Editing a minibinder against a YceI-like protein

The target was a lipid/polyisoprenoid-binding YceI-like domain-containing protein from Domibacillus.

Target sequence: MTKTKWAVDRAHSSIDFAIRHLMVSNVKGTFHAFSAVIEADPANLTTANIAFTVDLESVDTHNKERDAHLLTPDFFDIDKFPQMTFLANNIVETGENKYDMIGEFSLHGVTRSETFAVTYEGAAKDPAGQEKIGFRARGSINRKDYELNFNKPLETGGVLLGDQVNISLDILASKET

Starting binder sequence: MEKSEEEEREERNERMAELFIRALEQAEERGSDKGIASIIELMKNHFSPEAFERVMERYERRR

Backbone model:
């Protein structure tokens, strides 16, 4: 069974994360550079082949000092582990246009099974006739499970980051020719 | 019709092999030597040595 190949529309797609502060708003970031394998039949997404590869160097938390620190051995250690990856090995339908995407998530030299909740947003053609599909994926990880243990107070008063990292993918993809 | 647990496991293994190969192909297209190395390391952790060699051979044949 041949699956359609879909190319990520980088201008209209994002991979974001948020880490909760105690009693304040989340620390939020974006990864500007990533690629994906998306081979899917929109009529049956449970058979899709999906992988994401994220260049950790592209992290952007709108704080250049923090961004630089995240790349060091204190955190991502990108000289050794330049990428975060997810390879789906099982996709199960949980409702109309909703799926659990289960796969191998790799970060900081640690690989664990993680689940993303996926909503298929639909398909459309743009004005040029290009077929597009959209989906959103949401998941969370515990950064301590990936040996990301750094937690330096950001200000006087010792506000610390939580362990849970919420990860969001908002993906628009075009049918490949 | 229900698939056996062994059939489902084999399907997941083949799906994973194809995903690794596709990811390698994309990393090669991007010229990402670090990306290629990262994916190969994940393959070594995922597959037995024998399966790893077979999947690498499939990738090399496509190049």
């Amino acid at each position: 069974m041949t699956k359609t190949k879909w190319a990520v529309d980088r201008a209209h797609s994002s991979i974001d994360f948020a880490i909760r502060h105690l009693m304040v708003s989340n620390v939020k970031g974006t990864f500007h550079a990533f690629s994906a394998v998306i081979e899917a039949d929109p009529a049956n997404l449970t058979t899709a082949n999906i992988a994401f590869t994220v260049d950790l160097e592209s992290v952007d938390t709108h704080n250049k000092e923090r961004d630089a620190h995240l790349l060091t051995p204190d955190f991502f250690d990108i000289d050794k582990f330049p990428q975060m990856t997810f390879l789906a090995n099982n996709i199960v339908e949980t409702g109309e246009n909703k799926y659990d995407m289960i796969g191998e998530f790799s970060l900081h030299g640690v690989t664990r099974s993680e689940t993303f909740a996926v909503t298929y947003e639909g398909a459309a053609k743009d004005p040029a006739g290009q077929e597009k599909i959209g989906f959103r994926a949401r998941g969370s990880i515990n950064r301590k499970d990936y040996e990301l243990n750094f937690n330096k107070p950001l200000e006087t008063g010792g506000v610390l980051l939580g362990d849970q990292v919420n990860i969001s993918l908002d993906i628009l993809a075009s049918k490949e020719t | 019709m229900e698939k056996s647990e062994e059939e489902e496991r084999e399907e997941r293994n083949e799906r994973m092999a194809e995903l690794f190969i596709r990811a390698l192909e994309q990393a090669e297209e991007r010229g990402s030597d670090k990306g290629i190395a990262s994916i190969i390391e994940l393959m070594k952790n995922h597959f037995s040595p024998e399966a790893f060699e077979r999947v690498m051979e499939r990738y090399e044949r496509r190049r």

All structures and changes in binding described here were predicted by computer, not measured.

The first variant changed Arg15 to Asp in the binder's first helix and His46 to Phe in its second. Arg15 had hydrogen-bonded to the backbone of target Asn89, and His46 to target Glu104. The pair was predicted to be severely damaging. No reliable binding arrangement emerged, perhaps because neither new side chain can donate a hydrogen bond.

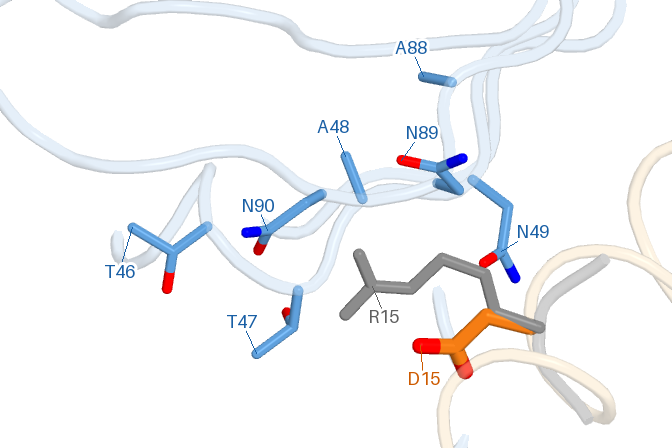
Arg15 to Asp, overlaid on the earlier design's pose, with the old side chain gray, the new one orange and target residues, including Ala88 and Asn89, blue. Only one of the repeated predictions is pictured each time, with dashes for its possible hydrogen bonds; some don't hold up in repeat predictions, and the text doesn't count them.

The next variant combined Met16 to Val, Leu19 to Asn and Phe20 to Tyr in the first helix. All three original residues rested on target Leu87; Met16 also reached Asn89 and Glu104, and Leu19 reached Val37, Asn49 and Ile50. These edits were predicted to be highly damaging, and the binder could not be placed with confidence. Polar Asn19 seems ill suited to a largely hydrophobic patch, although any of the edits could have contributed.

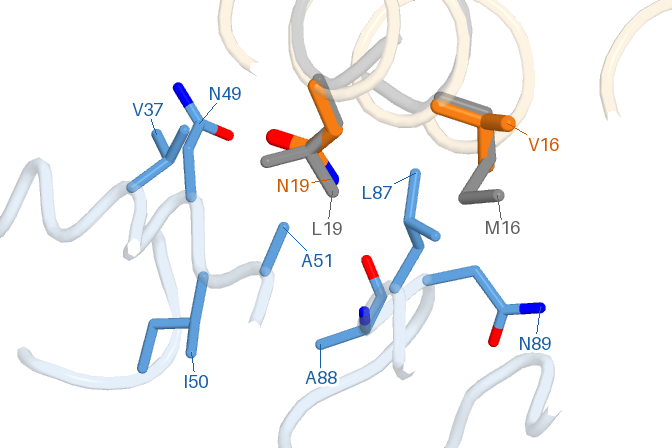
Leu19 to Asn and Met16 to Val, overlaid on the earlier pose, near target Val37, Ile50 and Leu87.

Met16 to Phe was then tried alone, replacing the flexible side chain that lay across target Leu87, Asn89 and Glu104. In the starting design, this edit was predicted to be very damaging. With no dependable model of the complex, the cause remained unclear.

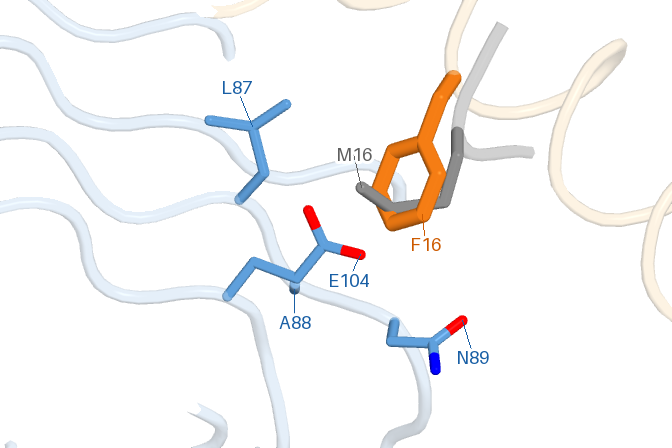
Met16 to Phe beside target Leu87, Asn89 and Glu104.

In the second helix, Leu42 to Phe altered a residue nestled against target Thr85 and Ser106. It was predicted to be severely damaging. The binder's position became uncertain, possibly because a rigid ring fits poorly against these small strand residues.

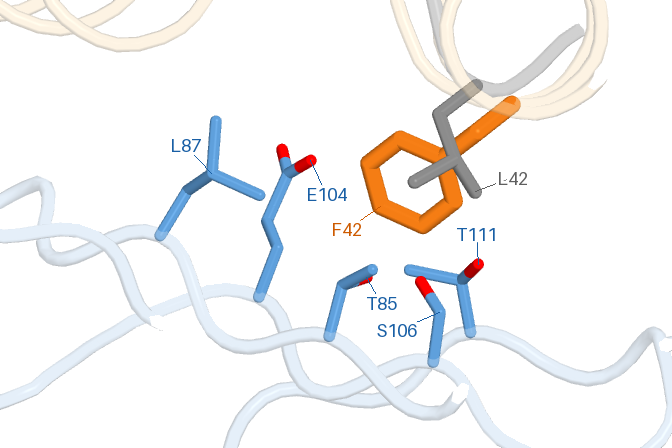
Leu42 to Phe, overlaid on the earlier pose, near target Thr85 and Ser106.

Arg15 to Gln and His46 to Arg revisited the residues bonded to the target's Asn89 backbone and Glu104, respectively. Together they were predicted to be highly damaging, and no convincing complex formed. Both variants lacking Arg15 had now fared badly, suggesting that its reach mattered, but neither tested it alone.

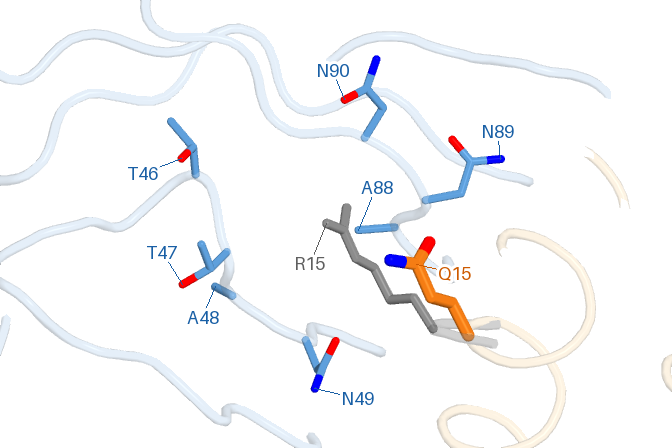
Arg15 to Gln near target Asn49, Ala88 and Asn89.

Met16 to Arg put a positive charge where methionine had touched target Leu87, Asn89 and Glu104. This was predicted to be very damaging, leaving the starting sequence as the best design so far. No trustworthy contacts could be read, but a charged group may be a poor cover for Leu87.

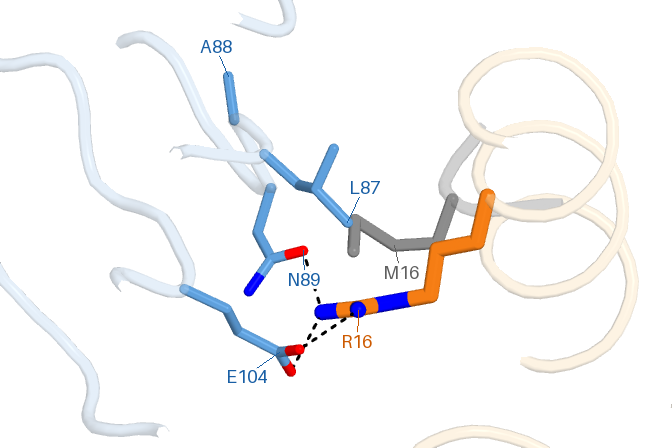
Met16 to Arg beside target Leu87, Asn89 and Glu104.

Another variant paired Ser32 to Asn, in the loop between the helices, with Lys34 to Arg, in the second helix. Ser32 had only grazed target Gln83, while Lys34 leaned on target Pro82. The pair was predicted to be advantageous and became the best design so far. Asn32 lightly touched target Asp55 and Gln83, and Arg34 kept the Pro82 contact while hydrogen-bonding to the target's Ile78 backbone. That bond may have secured this end of the interface, though the edits were not separated.

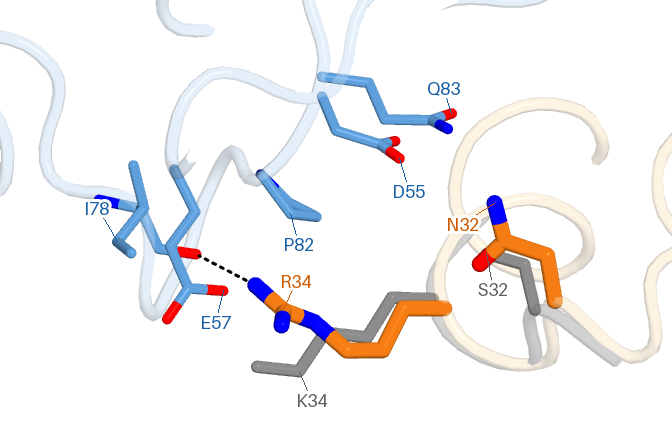
Lys34 to Arg and Ser32 to Asn near target Asp55, Ile78, Pro82 and Gln83.

On this background came Arg15 to Leu, Arg34 to Ile and Leu42 to Lys. The arginines had bonded to the target backbone at Asn89 and Ile78, and Leu42 had rested on Thr85 and Ser106. The combination was predicted to be severely damaging. It gave no credible arrangement, plausibly because hydrocarbon side chains cannot replace those hydrogen bonds, although Lys42 may share the blame.

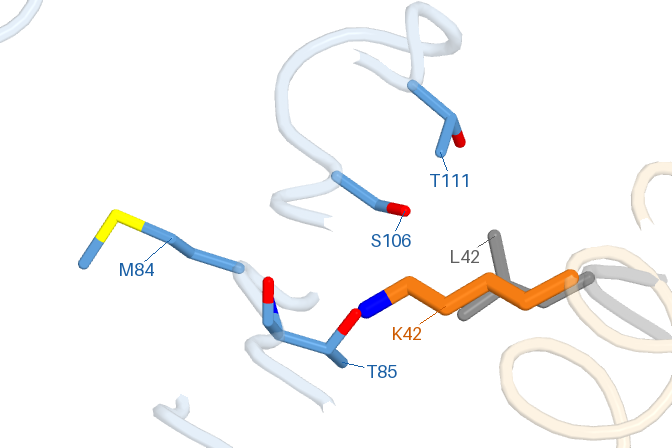
Leu42 to Lys, overlaid on the earlier pose, near target Thr85 and Ser106.

Met16 to Phe, at the contact with target Leu87, Asn89 and Glu104, was next tried alongside Asn32 and Arg34. Here it was predicted to be advantageous, and it was kept. The ring covered the same three residues. Binder Arg15 gained a hydrogen bond to Asn89 and Asn32 gained one to target Asp55, although His46 lost packing against Glu104 and binder Glu18 came near the like-charged target Glu39. The contacts do not explain the reversal from the earlier attempt; perhaps the ring helped only once the binder was better anchored elsewhere.

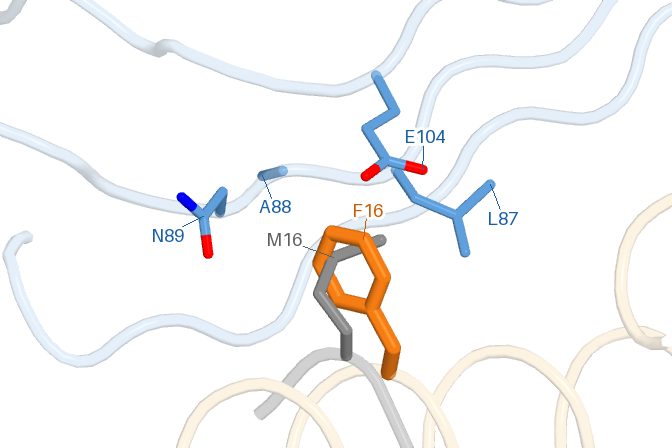
Met16 to Phe against target Leu87, Ala88, Asn89 and Glu104.

The following variant introduced Ser4 to Thr, Arg12 to Gln and His46 to Arg. Ser4, near the amino terminus, had no lasting target contact. Arg12, in the first helix, touched target Asn89 and formed a salt bridge with Glu104, to which His46 hydrogen-bonded. The set was predicted to be advantageous, and all three edits were carried forward. Thr4 remained free, Gln12 stayed against Asn89, and Arg46 packed on Glu104 and took over the salt bridge. Binder Glu18 also no longer crowded target Glu39. Better charge pairing is a plausible reason, but no single edit can be credited.

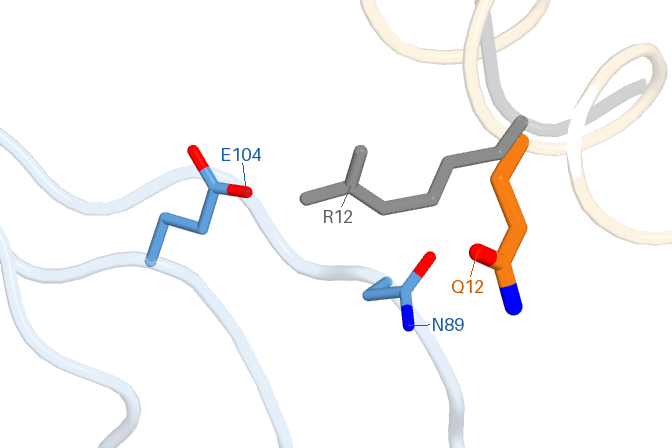
Arg12 to Gln beside target Asn89 and Glu104.

Phe20 to Tyr added a hydroxyl to a ring resting on target Leu87. It was predicted to be damaging. Tyr20 still touched Leu87, but binder Gln12 and Arg46 lost their packing against Asn89 and Glu104. The hydroxyl may have unsettled its neighbors in this setting without finding a partner itself.

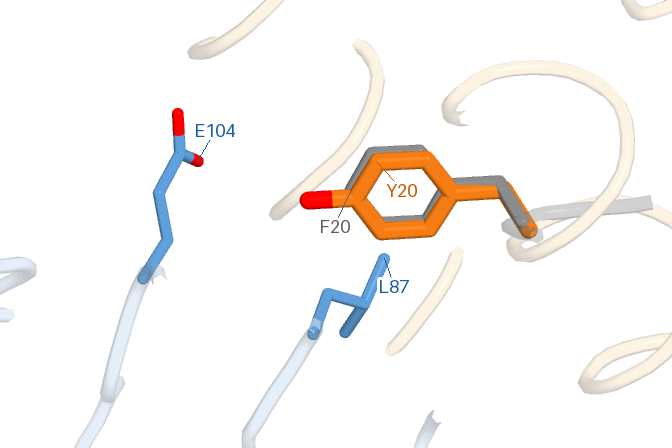
Phe20 to Tyr near target Leu87 and Glu104.

Ala23 to Met lengthened a first-helix side chain that had scarcely reached target Val37 and Thr53. Predicted to be advantageous, it joined the best design so far. Met23 lay against target Ala51, Thr85 and Leu87. Its flexible, nonpolar chain probably filled space that alanine had left empty, extending the hydrophobic contact across the strands.

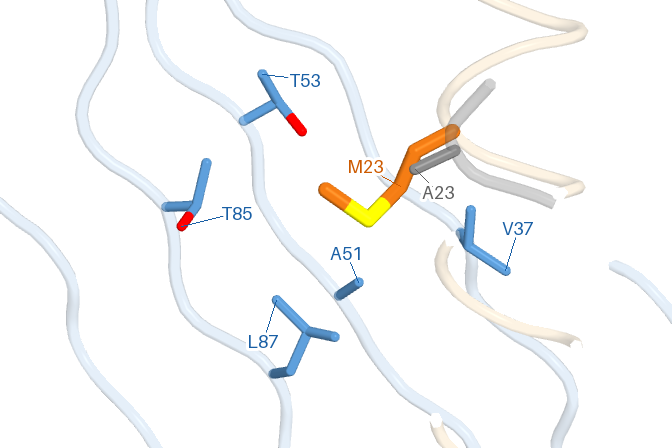
Ala23 to Met among target Val37, Ala51, Thr53, Thr85 and Leu87.

Phe16 to Arg replaced the ring that now covered target Leu87, Ala88, Asn89 and Glu104. The edit was predicted to be damaging. Arg16 touched Leu87, hydrogen-bonded to Asn89 and formed a salt bridge with Glu104. However, binder Gln12 lost its packing on Asn89, Arg15 its backbone bond, and Leu42 its contact with Ser106. The new polar interactions apparently could not make up for the broad nonpolar contact and the neighboring ones lost with it.

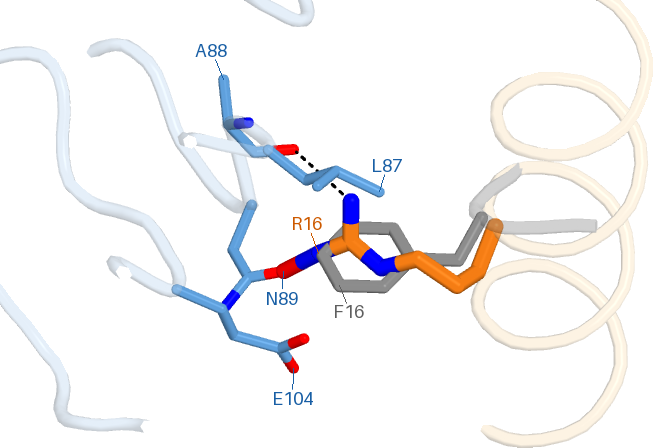
Phe16 to Arg beside target Leu87, Ala88, Asn89 and Glu104.

Leu42 to Phe was tried on the current background, where leucine still sat against target Thr85 and Ser106. It was predicted to be severely damaging. The ring touched Leu87 and Ser106 instead, while binder Met23 lost both Thr85 and Leu87, and Gln12 lost a hydrogen bond to Asn89. As it had also fared badly before Met23 was present, the ring was probably too bulky for the site itself.

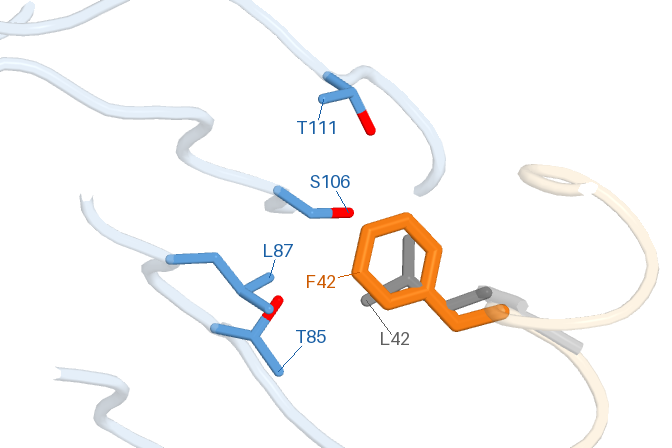
Leu42 to Phe near target Thr85, Leu87 and Ser106.

Ile39 to Leu reshaped a second-helix residue that only brushed target Gln83. This was predicted to be tolerated, with no clear change, and was not kept. Leu39 skimmed Gln83 and Thr85, while binder Ser38 lost its hydrogen bond to Gln83. Such a marginal position probably had little reason to favor either isomer.

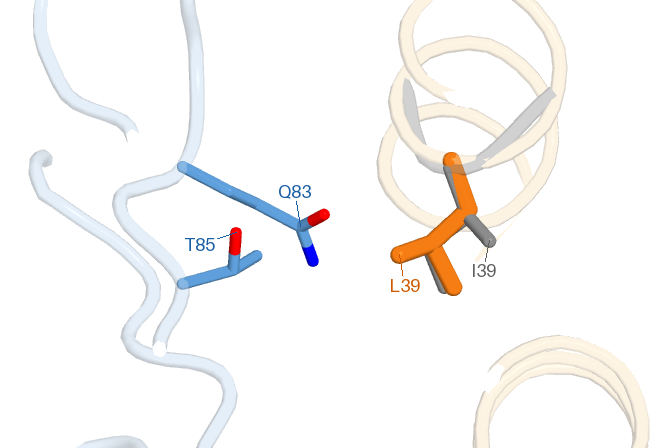
Ile39 to Leu beside target Gln83 and Thr85.

Phe20 to Tyr, Ile39 to Leu and Leu42 to Glu were then combined. The original residues contacted target Leu87, Gln83 (faintly), and Thr85 with Ser106, respectively. The set was predicted to be tolerated, and the best design so far stayed unchanged. Tyr20 remained on Leu87, Leu39 grazed Gln83 and Thr85, and Glu42 packed on Thr85 and hydrogen-bonded to both it and Ser106. Binder Asn32 lost its bond to Asp55, and Ser38 its hold on Gln83. Glutamate suits two hydroxyl-bearing partners and may have offset these losses and the cost of Tyr20, but it was not tested alone.

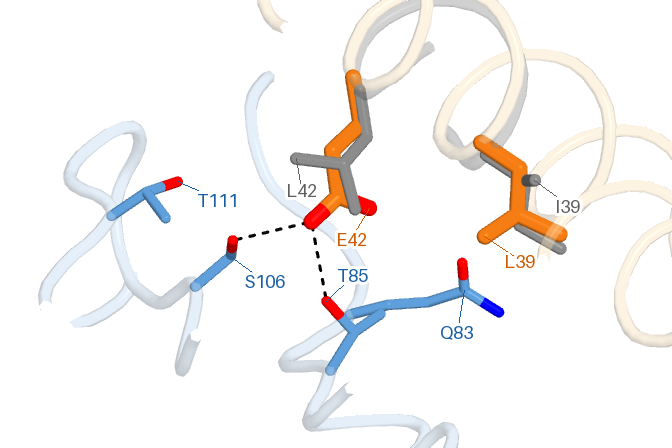
Leu42 to Glu and Ile39 to Leu near target Gln83, Thr85 and Ser106.

Phe16 to Tyr and Arg46 to Tyr changed the ring spanning target Leu87, Ala88, Asn89 and Glu104 and the residue salt-bridged to Glu104. This pair was predicted to be damaging. Tyr16 retained only Leu87, and Tyr46 touched Leu87 and Glu104 without a salt bridge. Binder Gln12 and Arg15 also lost hydrogen bonds to Asn89. Reduced coverage and lost charge pairing may both have contributed.

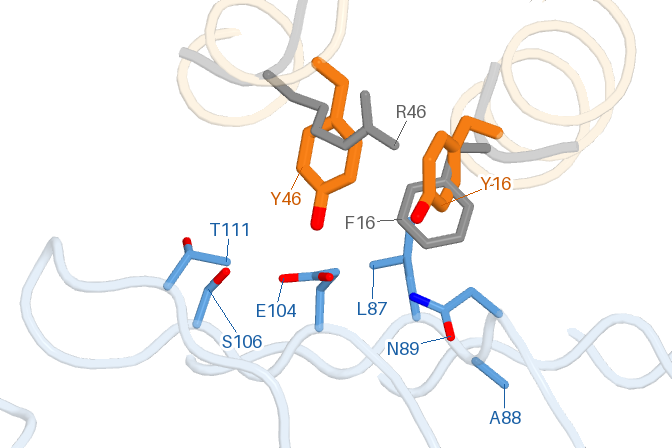
Phe16 to Tyr and Arg46 to Tyr near target Leu87, Asn89 and Glu104.

Phe16 to Leu, Phe20 to Val and Gln26 to Ser shortened three first-helix side chains. Both rings had lain on target Leu87, with Phe16 extending to Ala88, Asn89 and Glu104, and Gln26 had bonded to the target's Ala36 backbone. The variant was predicted to be highly damaging. No reliable complex was obtained, perhaps because the smaller residues could no longer reach their partners.

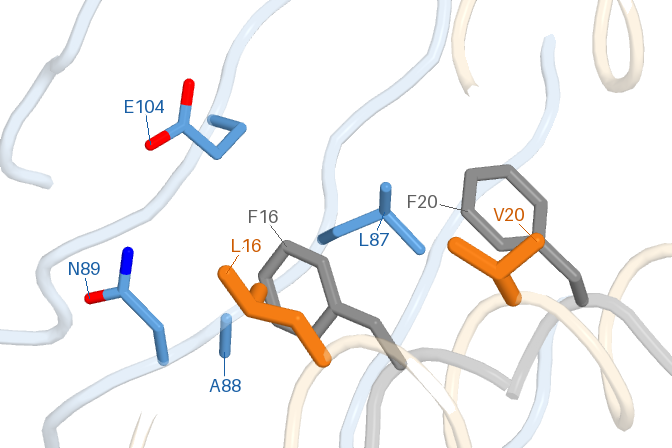
Phe16 to Leu and Phe20 to Val near target Leu87, Asn89 and Glu104.

The best design overall carried Ser4 to Thr, Arg12 to Gln, Met16 to Phe, Ala23 to Met, Ser32 to Asn, Lys34 to Arg and His46 to Arg. It was predicted to bind far better than the start, through a confidently modelled interface.

Final binder sequence: MEKTEEEEREEQNERFAELFIRMLEQAEERGNDRGIASIIELMKNRFSPEAFERVMERYERRR

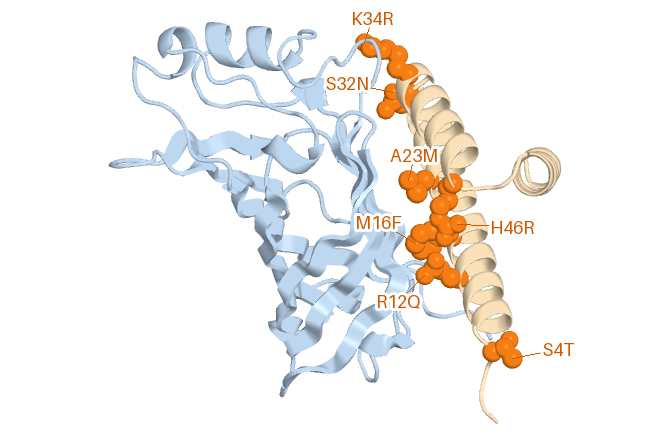
The final complex, with the target pale blue, the binder pale orange and side chains differing from the start as orange spheres.

For this target, the predictions favor a nonpolar center over the strands around Leu87, supplied by binder Phe16, Leu19, Phe20 and Met23. Position 23 benefited from a long, flexible side chain, whereas Phe16 helped only after edits elsewhere. Against target Thr85 and Ser106, position 42 suited leucine and accepted glutamate in one combination.

Around this center, the favored design placed hydrogen-bond donors and complementary charges. Binder Gln12 and Arg15 met target Asn89, Gln26 met the Ala36 backbone, and Ser38 met Gln83. Arg22 paired with target Glu39, Arg30 and Asn32 with Asp55, Arg34 with Asp79 and the Ile78 backbone, and Arg46 with Glu104, although none of these was tested singly. The predictions argue against arginine at 16, phenylalanine at 42 and tyrosine alone at 20, and, less certainly, against replacing Arg15 or shrinking the central side chains together.